# Editing an antibody Fv against a crab fatty acid-binding protein-like target

The target was a fatty acid-binding protein-like sequence from true crabs (Eubrachyura), possibly one domain of a larger protein. The binding site spanned a helical segment, neighbouring strands and their connecting loops. All structures and binding outcomes here came from computation, with no experimental measurement behind them.

Target: MVQFNGTYKLEKNENLDAFLSKMDVGFMKRKMAGSVKPSVVIEVEGDKWKLVTHTPASTITWDFTLGTEVTLPTNEGREVKAVFTLEGNKLIQRSLTGKEAEVDNVREFTDDAFIMHLTHKESGLKCTRTFKRT

Starting Fv: VH: QVKLVESGGGVVQPGRSLRLSCEASGFTISKNNIHWVRQAPGKGLEWVAVIDVNGDNKYYADSVKGRFTISRDNSKNTVFMQMDSLRAEDTAVYYCHRFTIHNTGWEHYWGQGTLVTVSS VL: DIQMTQSPSTLSASVGDRVTITCRASQFGIFLFAWYQQKPGKAPKLLIYKASTLKSGVPSRFSGSGSETHFTLTISSLQPDDVATYYCQEPDLAQFTFGQGTKVEIK

Backbone model:
Amino acid sequence: MVQFNGTYKLEKNENLDAFLSKMDVGFMKRKMAGSVKPSVVIEVEGDKWKLVTHTPASTITWDFTLGTEVTLPTNEGREVKAVFTLEGNKLIQRSLTGKEAEVDNVREFTDDAFIMHLTHKESGLKCTRTFKRT
Amino acid sequence: QVKLVESGGGVVQPGRSLRLSCEASGFTISKNNIHWVRQAPGKGLEWVAVIDVNGDNKYYADSVKGRFTISRDNSKNTVFMQMDSLRAEDTAVYYCHRFTIHNTGWEHYWGQGTLVTVSS
Amino acid sequence: DIQMTQSPSTLSASVGDRVTITCRASQFGIFLFAWYQQKPGKAPKLLIYKASTLKSGVPSRFSGSGSETHFTLTISSLQPDDVATYYCQEPDLAQFTFGQGTKVEIK
């Protein structure tokens, strides 16, 4: 059984700039996104999850229950409606609204990391973000 | 109750240094980003610097980069800003500021501010 | 750099007037958005977050709207207590950007 709880820090991005450009993020904001190293604190109790994302500008807390629709704030200052499911070691985010709905978002966990796999559904463009346990 | 208290302001000559402190209570700075924001007399708000959780990232406005250094001491629940090579245009009230976002609401806190006057 | 441009810089109106302040972001993409009110000698107070959500305790005559790069703050019926300077704010991933402020006065 993979342990989900812990603190994870961004180690590397693959194809983030091109992916954010596909998502209509402006150049200066894409440059900033490529340079910051956010951390994520994860706490899981049964089906209840808490993800706390620390960026330099802000701390964003997500509280959700697997299988239950929730409205969440994004780093881009929008709100997204999403449902989360867990399939083995993969936390699957199904976003229902906005540009986020154009993206498959899967967080794949191992004992020492999770990898965020992002795929823009229509174009097939992929991005990965690797977070290492600290 | 969440509270932020700034201290360390004063009157100094150009080229001198000051160190500001922002002491937090009611929350733990090690789990929060803390910003400094300043306001020159009769002027608008200007963001100055931020330190993230654990101090891994520090960012500065271009106007202070290379002269100001943000830091923290988690054991004292305090954030500092060392201000070197002060200029007249650094004259301002300096606020520390905490800002958090949750899917049930936003929380923001400002200190009362501390005045820095740089004049010959 | 990402910049927030407010207009007007100063606004003078009568009690009861509808007042509108605009704020434009220089960069498309990231829209974490708030309006603050500041009275002389006081720290800023959050009025509106997420572009249109009123902070608890803020009078209903205040409203916010907008998206992308264009945002407005409206006071439907200006009151004496609303004399203040108003700032828009957009945090990025590493920094906050404030508008230059709009001073609201009563004629």

Numbering runs sequentially along each chain, not by an antibody scheme. Binder residues carry VH or VL; unprefixed residues are the target's. Each mutant was made from, and compared with, the best design so far, called the incumbent.

## 1. CDR-H2, CDR-H3 and CDR-L3

In VH N57E + VH F99L + VL L93Y, the original asparagine touched P56, the phenylalanine S58, and the leucine M32, A33, V36 and N75. Predicted affinity increased, and this mutant became the incumbent.

VH E57 formed a salt bridge with K9 and reached V36 and K37, while VH L99 stayed on S58. VL Y93 added packing on K29 and a hydrogen bond to E76. Charge pairing and fuller packing may both have helped.

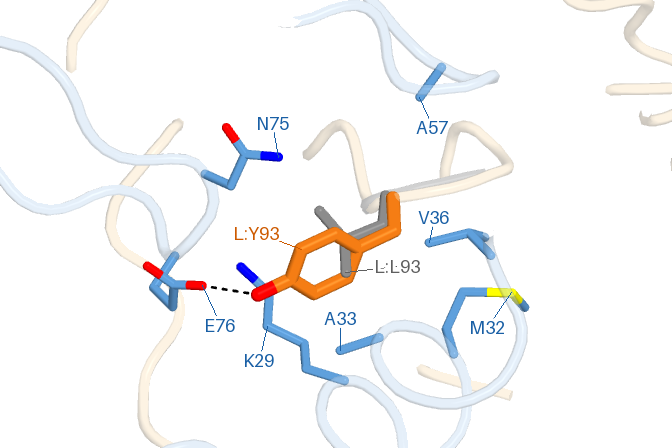
VL L93Y among K29, M32, A33 and E76, with the old side chain gray, the new orange and target residues blue. The close-ups each come from a single predicted structure, whose polar contacts are dashed; the description keeps to bonds found in a majority of the models.

## 2. The CDR-L3 tyrosine

VL Y93F removed the hydroxyl that bonded to E76. Predicted affinity was essentially unchanged, and the tyrosine was retained.

Phenylalanine lost that bond but still packed on K29, M32, A33 and N75, suggesting that the ring mattered more than its hydroxyl.

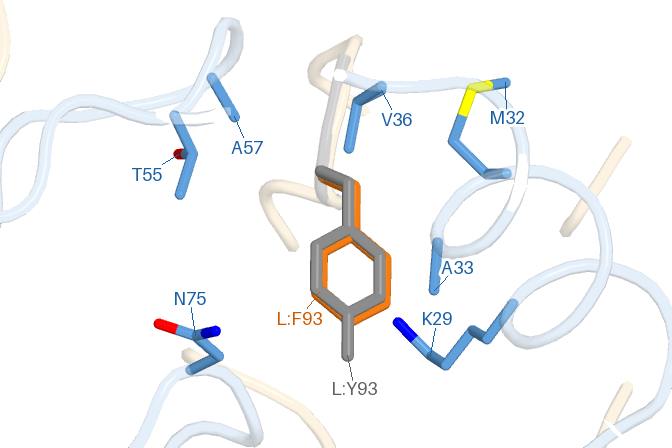
VL Y93F beside K29, M32, A33 and N75.

## 3. Positions around P56 and A57

VH D52G + VL G29P + VL A94G + VL F96Y altered an aspartate paired with K9, a peripheral glycine, an alanine on M32 and P56, and a phenylalanine on A57. The mutant was predicted to bind far more weakly.

The salt bridge disappeared, none of the new residues made firm contact, and VH H35 lost A57. Weaker support around the P56–A57 loop was a plausible cause.

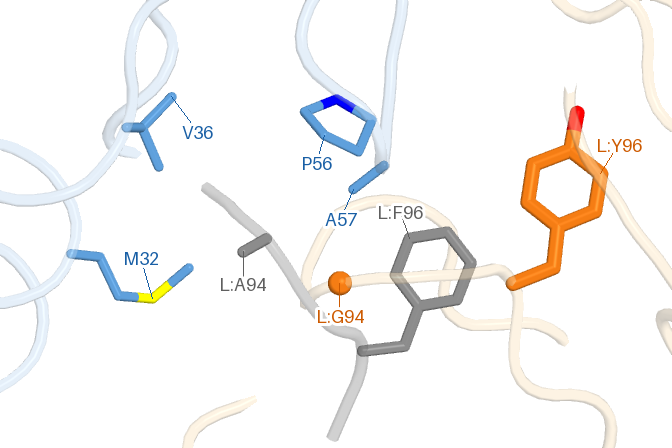
VL A94G + VL F96Y near M32, P56 and A57.

## 4. CDR-H1, CDR-L1 and CDR-L3

VH K31T + VL F31Y + VL D92Q changed a phenylalanine lying on G77 and R78 and two residues that only grazed the target. Predicted affinity decreased.

VL Y31 additionally touched E76, but VH E57 lost V36 and VL A94 lost P56. These indirect losses may have outweighed the gain.

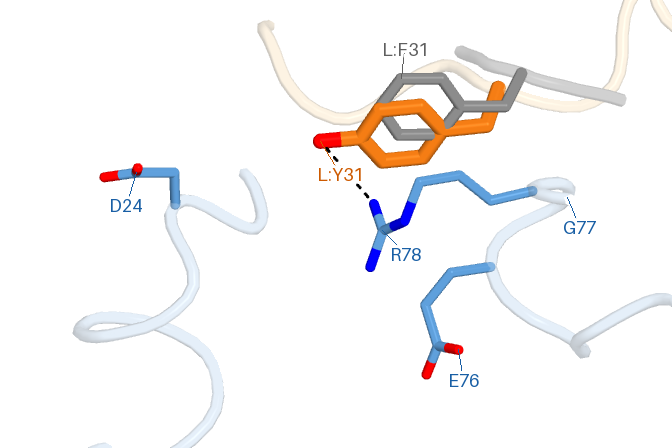
VL F31Y beside E76, G77 and R78.

## 5. The CDR-L3 alanine

VL A94Y enlarged a small residue resting on M32 and P56. Predicted affinity rose, making this the new incumbent.

The tyrosine kept both partners and added V36, while VL I2, VL D92 and VL Q95 gained packing on M32. The ring probably covered a hydrophobic patch that alanine was too small to fill.

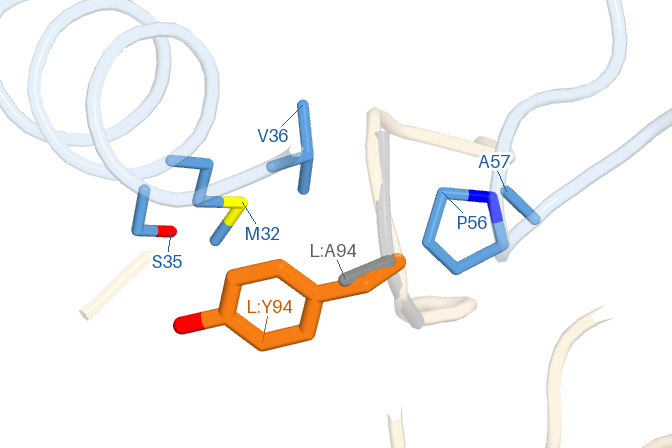
VL A94Y with M32, V36 and P56.

## 6. Three nonpolar contacts

Before VH V50Y + VH I101L + VL Q95W, the valine packed on P56, the isoleucine on I60 and P73, and the glutamine on M32. A large decrease in predicted affinity followed.

Both VH replacements kept their partners, but VL W95 made no lasting contact. VH N33 and VH H35 lost backbone hydrogen bonds to P56 and A57, respectively, perhaps because added bulk displaced that loop.

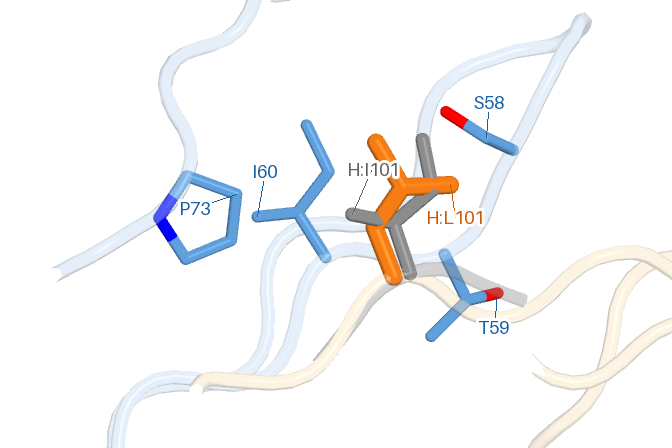
VH I101L beside I60 and P73.

## 7. CDR-H3 and the light-chain loops

VH H102Y + VL F31G + VL K50R + VL Y94N replaced a histidine bonded to D63, a phenylalanine on R78, a lysine paired with E79 and the tyrosine covering M32, V36 and P56. Binding was predicted to be much weaker.

VL R50 preserved the salt bridge, but the D63 bond and the packing of both VL rings vanished. Any of these losses could have contributed.

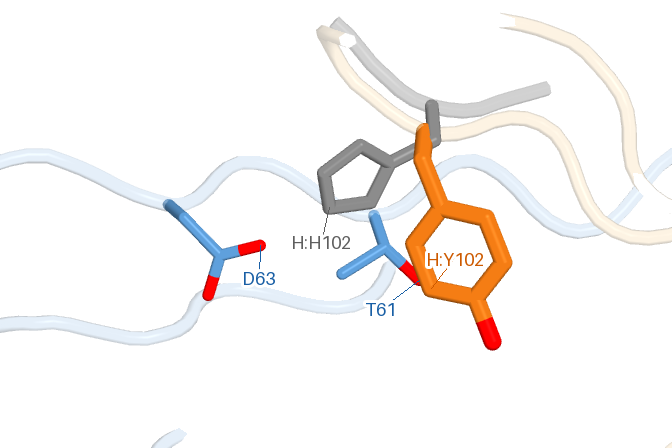
VH H102Y with T61 and D63.

## 8. The heavy chain along the strand

In VH N33L + VH T100Y + VH I101N, the asparagine had bonded to the T55–A57 backbone, the threonine had brushed T59, and the isoleucine had packed on I60 and P73. Predicted affinity fell sharply.

No reliable binding pose emerged. Putting a polar side chain against I60 and P73 may have been costly, although the other edits could equally have been responsible.

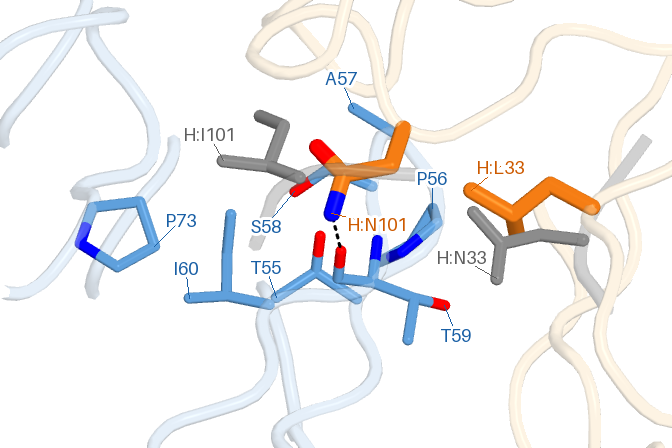
VH N33L + VH I101N near P56, A57, I60 and P73.

## 9. Three tyrosines and an isoleucine

VH Y59N + VH I101V + VL Y93R + VL Y94N shortened the isoleucine on I60 and P73 and replaced three tyrosines that together covered K29, M32, A33, V36 and P56. This combination was predicted to bind far more weakly.

The Fv could not be placed with confidence. Polar replacements presumably suited this largely hydrophobic surface poorly.

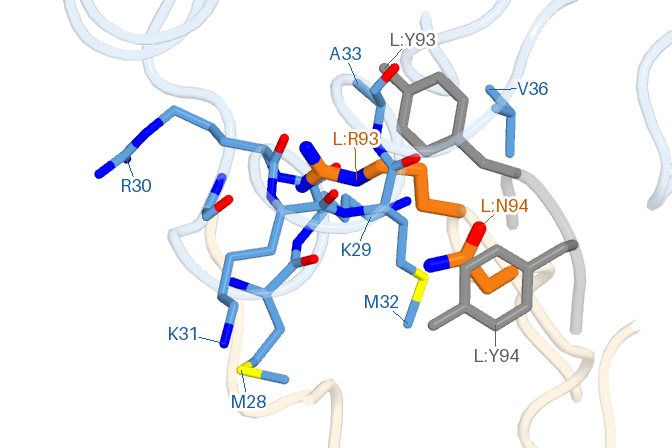
VL Y93R + VL Y94N, overlaid on the incumbent's pose, near K29, M32 and V36.

## 10. The CDR-L1 leucine

VL L32Y replaced a leucine that lay against G77. Predicted affinity held about level, so the incumbent stayed.

The tyrosine reached I60 and bonded to the T74 backbone, but a backbone bond to G77 was lost, possibly offsetting these gains.

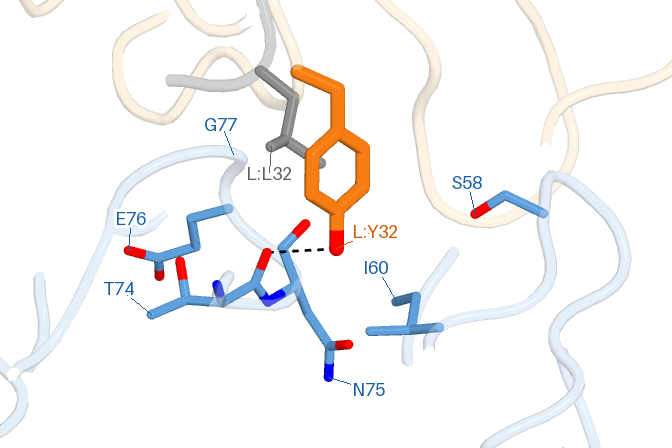
VL L32Y with I60, T74 and G77.

## 11. CDR-H2, CDR-L1 and CDR-L3

VH V53I + VL G29L + VL D92E + VL Y94N changed a valine on H54, the peripheral glycine, an aspartate paired with K29 and the tyrosine on M32, V36 and P56. Predicted affinity decreased greatly.

VH I53 added S39, VL E92 kept the salt bridge, and VL L29 found no stable partner. VL N94 scarcely reached its patch, making the missing ring a likely, though unisolated, contributor.

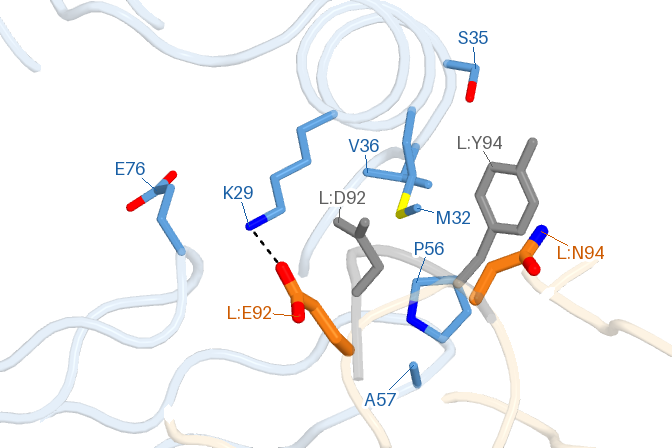
VL Y94N + VL D92E near K29, M32, V36 and P56.

## 12. Residues bonded to the target backbone

VH H35M + VH I101Y + VH N103Q + VL Y93I altered residues bonded to the backbone of P56–A57, T59 and T61, T61 and D63, and A57, respectively. The predicted loss of affinity was large.

No dependable pose was obtained, leaving the cause open. Methionine, however, could not have reproduced the histidine's side-chain hydrogen bonds.

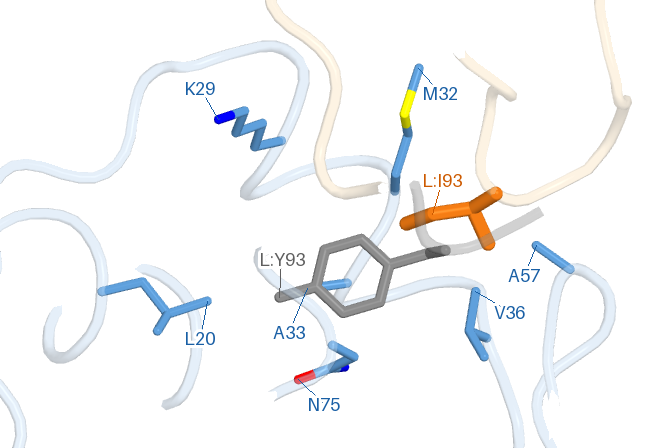
VL Y93I near K29, M32, A33 and V36.

## 13. CDR-H2 and the end of CDR-L3

VH E57D + VL Q95R + VL F96Y shortened the glutamate lying along V36, K37 and P56, and replaced residues touching M32 and, marginally, A57. The mutant was predicted to bind more weakly.

The VL replacements kept similar contacts. VH D57 paired with K9 but lost the packing and the bond to the K37 backbone, suggesting that reach mattered as well as charge.

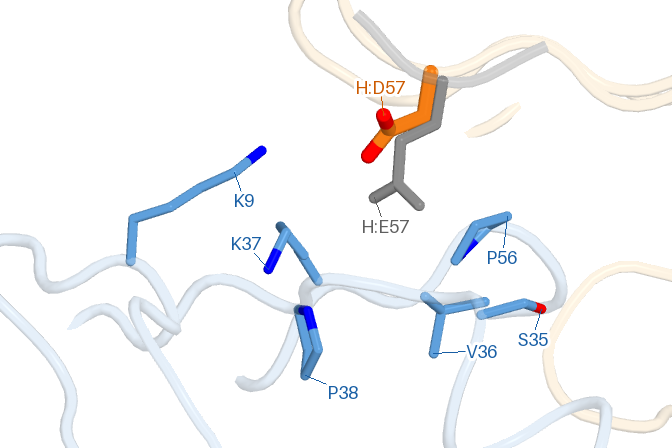
VH E57D with K9, V36, K37 and P56.

## 14. Two heavy-chain asparagines and CDR-L3

In VH N33D + VH N103Q + VL F96Y, the asparagines had bonded to the backbone of T55–A57 and of T61 and D63; the phenylalanine had skimmed A57. Predicted affinity dropped steeply.

VH D33 lost its hydrogen bonds, VH Q103 lost the T61 pairing, and VH H35 lost A57. A carboxylate facing backbone carbonyls may have been especially unfavorable.

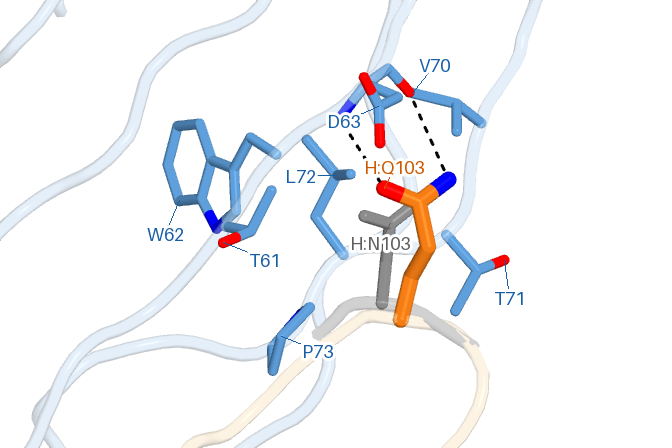
VH N103Q beside T61, D63 and L72.

## 15. The CDR-L3 glutamate

VL E90S replaced a glutamate that formed a salt bridge with K29. This edit alone greatly decreased predicted affinity.

Serine made no persistent contact, and VH E57 also lost V36, K37 and P56. The charge pair therefore appeared to help position the whole Fv.

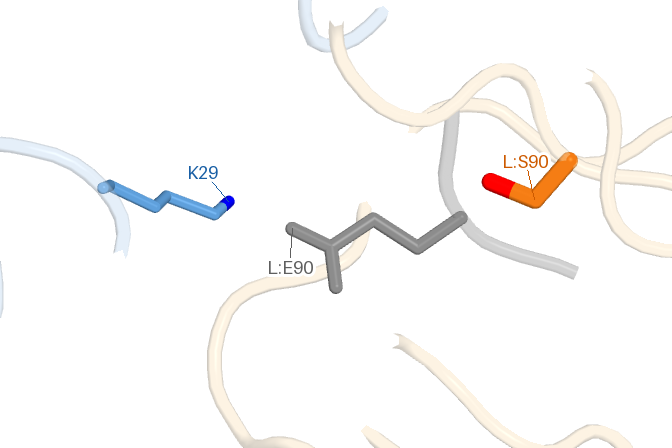
VL E90S with K29.

## 16. CDR-H1, CDR-L1 and CDR-L3

VH N33G + VL I30N + VL L32Y + VL D92N replaced the asparagine bonded to T55–A57, an isoleucine with only glancing contacts, the leucine on G77 and the aspartate paired with K29. The mutant was predicted to bind more tightly and became the incumbent.

VL Y32 packed on P73, T74 and G77, VL N92 hydrogen-bonded to K29, and VL N30 remained marginal. VH G33 gave up the asparagine's bonds, but VH K31 gained one to T59, perhaps because glycine allowed a closer approach. No edit could be credited individually; VL L32Y alone had been neutral.

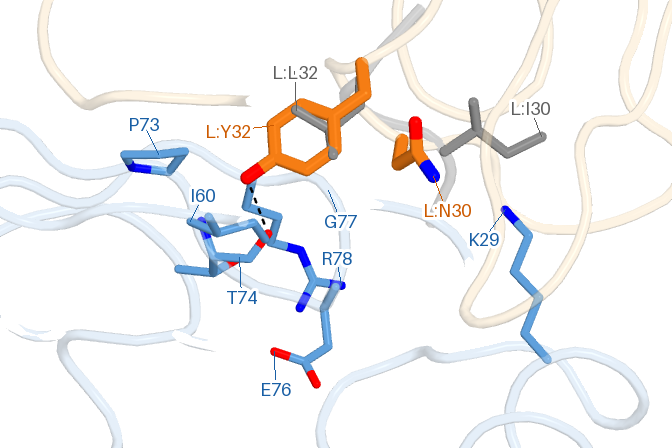
VL L32Y + VL I30N near K29, P73, T74 and G77.

## The resulting design and the target's preferences

Mutant 16, which also carried the edits of mutants 1 and 5, was the best overall. It had a confidently modelled interface and was predicted to bind far more tightly than the starting Fv.

Final Fv: VH: QVKLVESGGGVVQPGRSLRLSCEASGFTISKNGIHWVRQAPGKGLEWVAVIDVNGDEKYYADSVKGRFTISRDNSKNTVFMQMDSLRAEDTAVYYCHRLTIHNTGWEHYWGQGTLVTVSS VL: DIQMTQSPSTLSASVGDRVTITCRASQFGNFYFAWYQQKPGKAPKLLIYKASTLKSGVPSRFSGSGSETHFTLTISSLQPDDVATYYCQEPNYYQFTFGQGTKVEIK

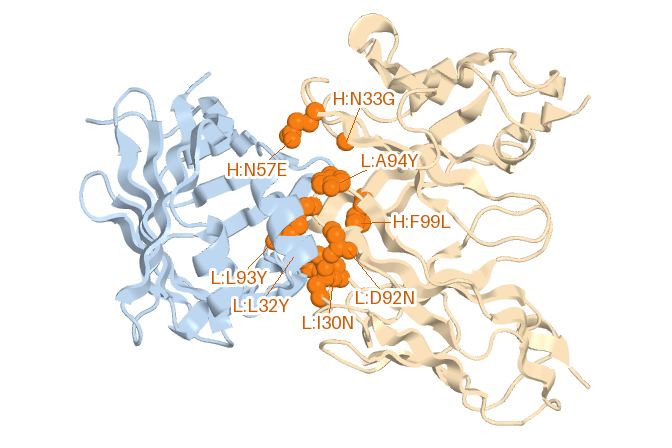
The final complex, with the target pale blue, the binder pale orange and side chains differing from the start as orange spheres.

The predictions favored aromatic rings at VL 93 and VL 94 over the patch formed by M32, A33, V36 and P56, with the hydroxyl dispensable at VL 93. They also favored acidic partners for the target's lysines: VL E90 for K29, and VH D52 and VH D56 for K9, with VH E57 reaching the K37 backbone. Single edits supported VL Y94 and VL E90 most directly.

Every incumbent retained VH H35 against the P56–A57 loop, and VH I101, VH H102 and VH N103 along T59–D63, combining backbone pairing with nonpolar packing on I60 and P73. VH 33 accommodated asparagine or glycine.

The predictions argued against removing the charge at VL 90. Less certainly, since these edits came in combinations, they disfavored small or polar replacements for the CDR-L3 rings, leucine or aspartate at VH 33, added bulk at VH 50 or VL 95, and tyrosine at VL 96.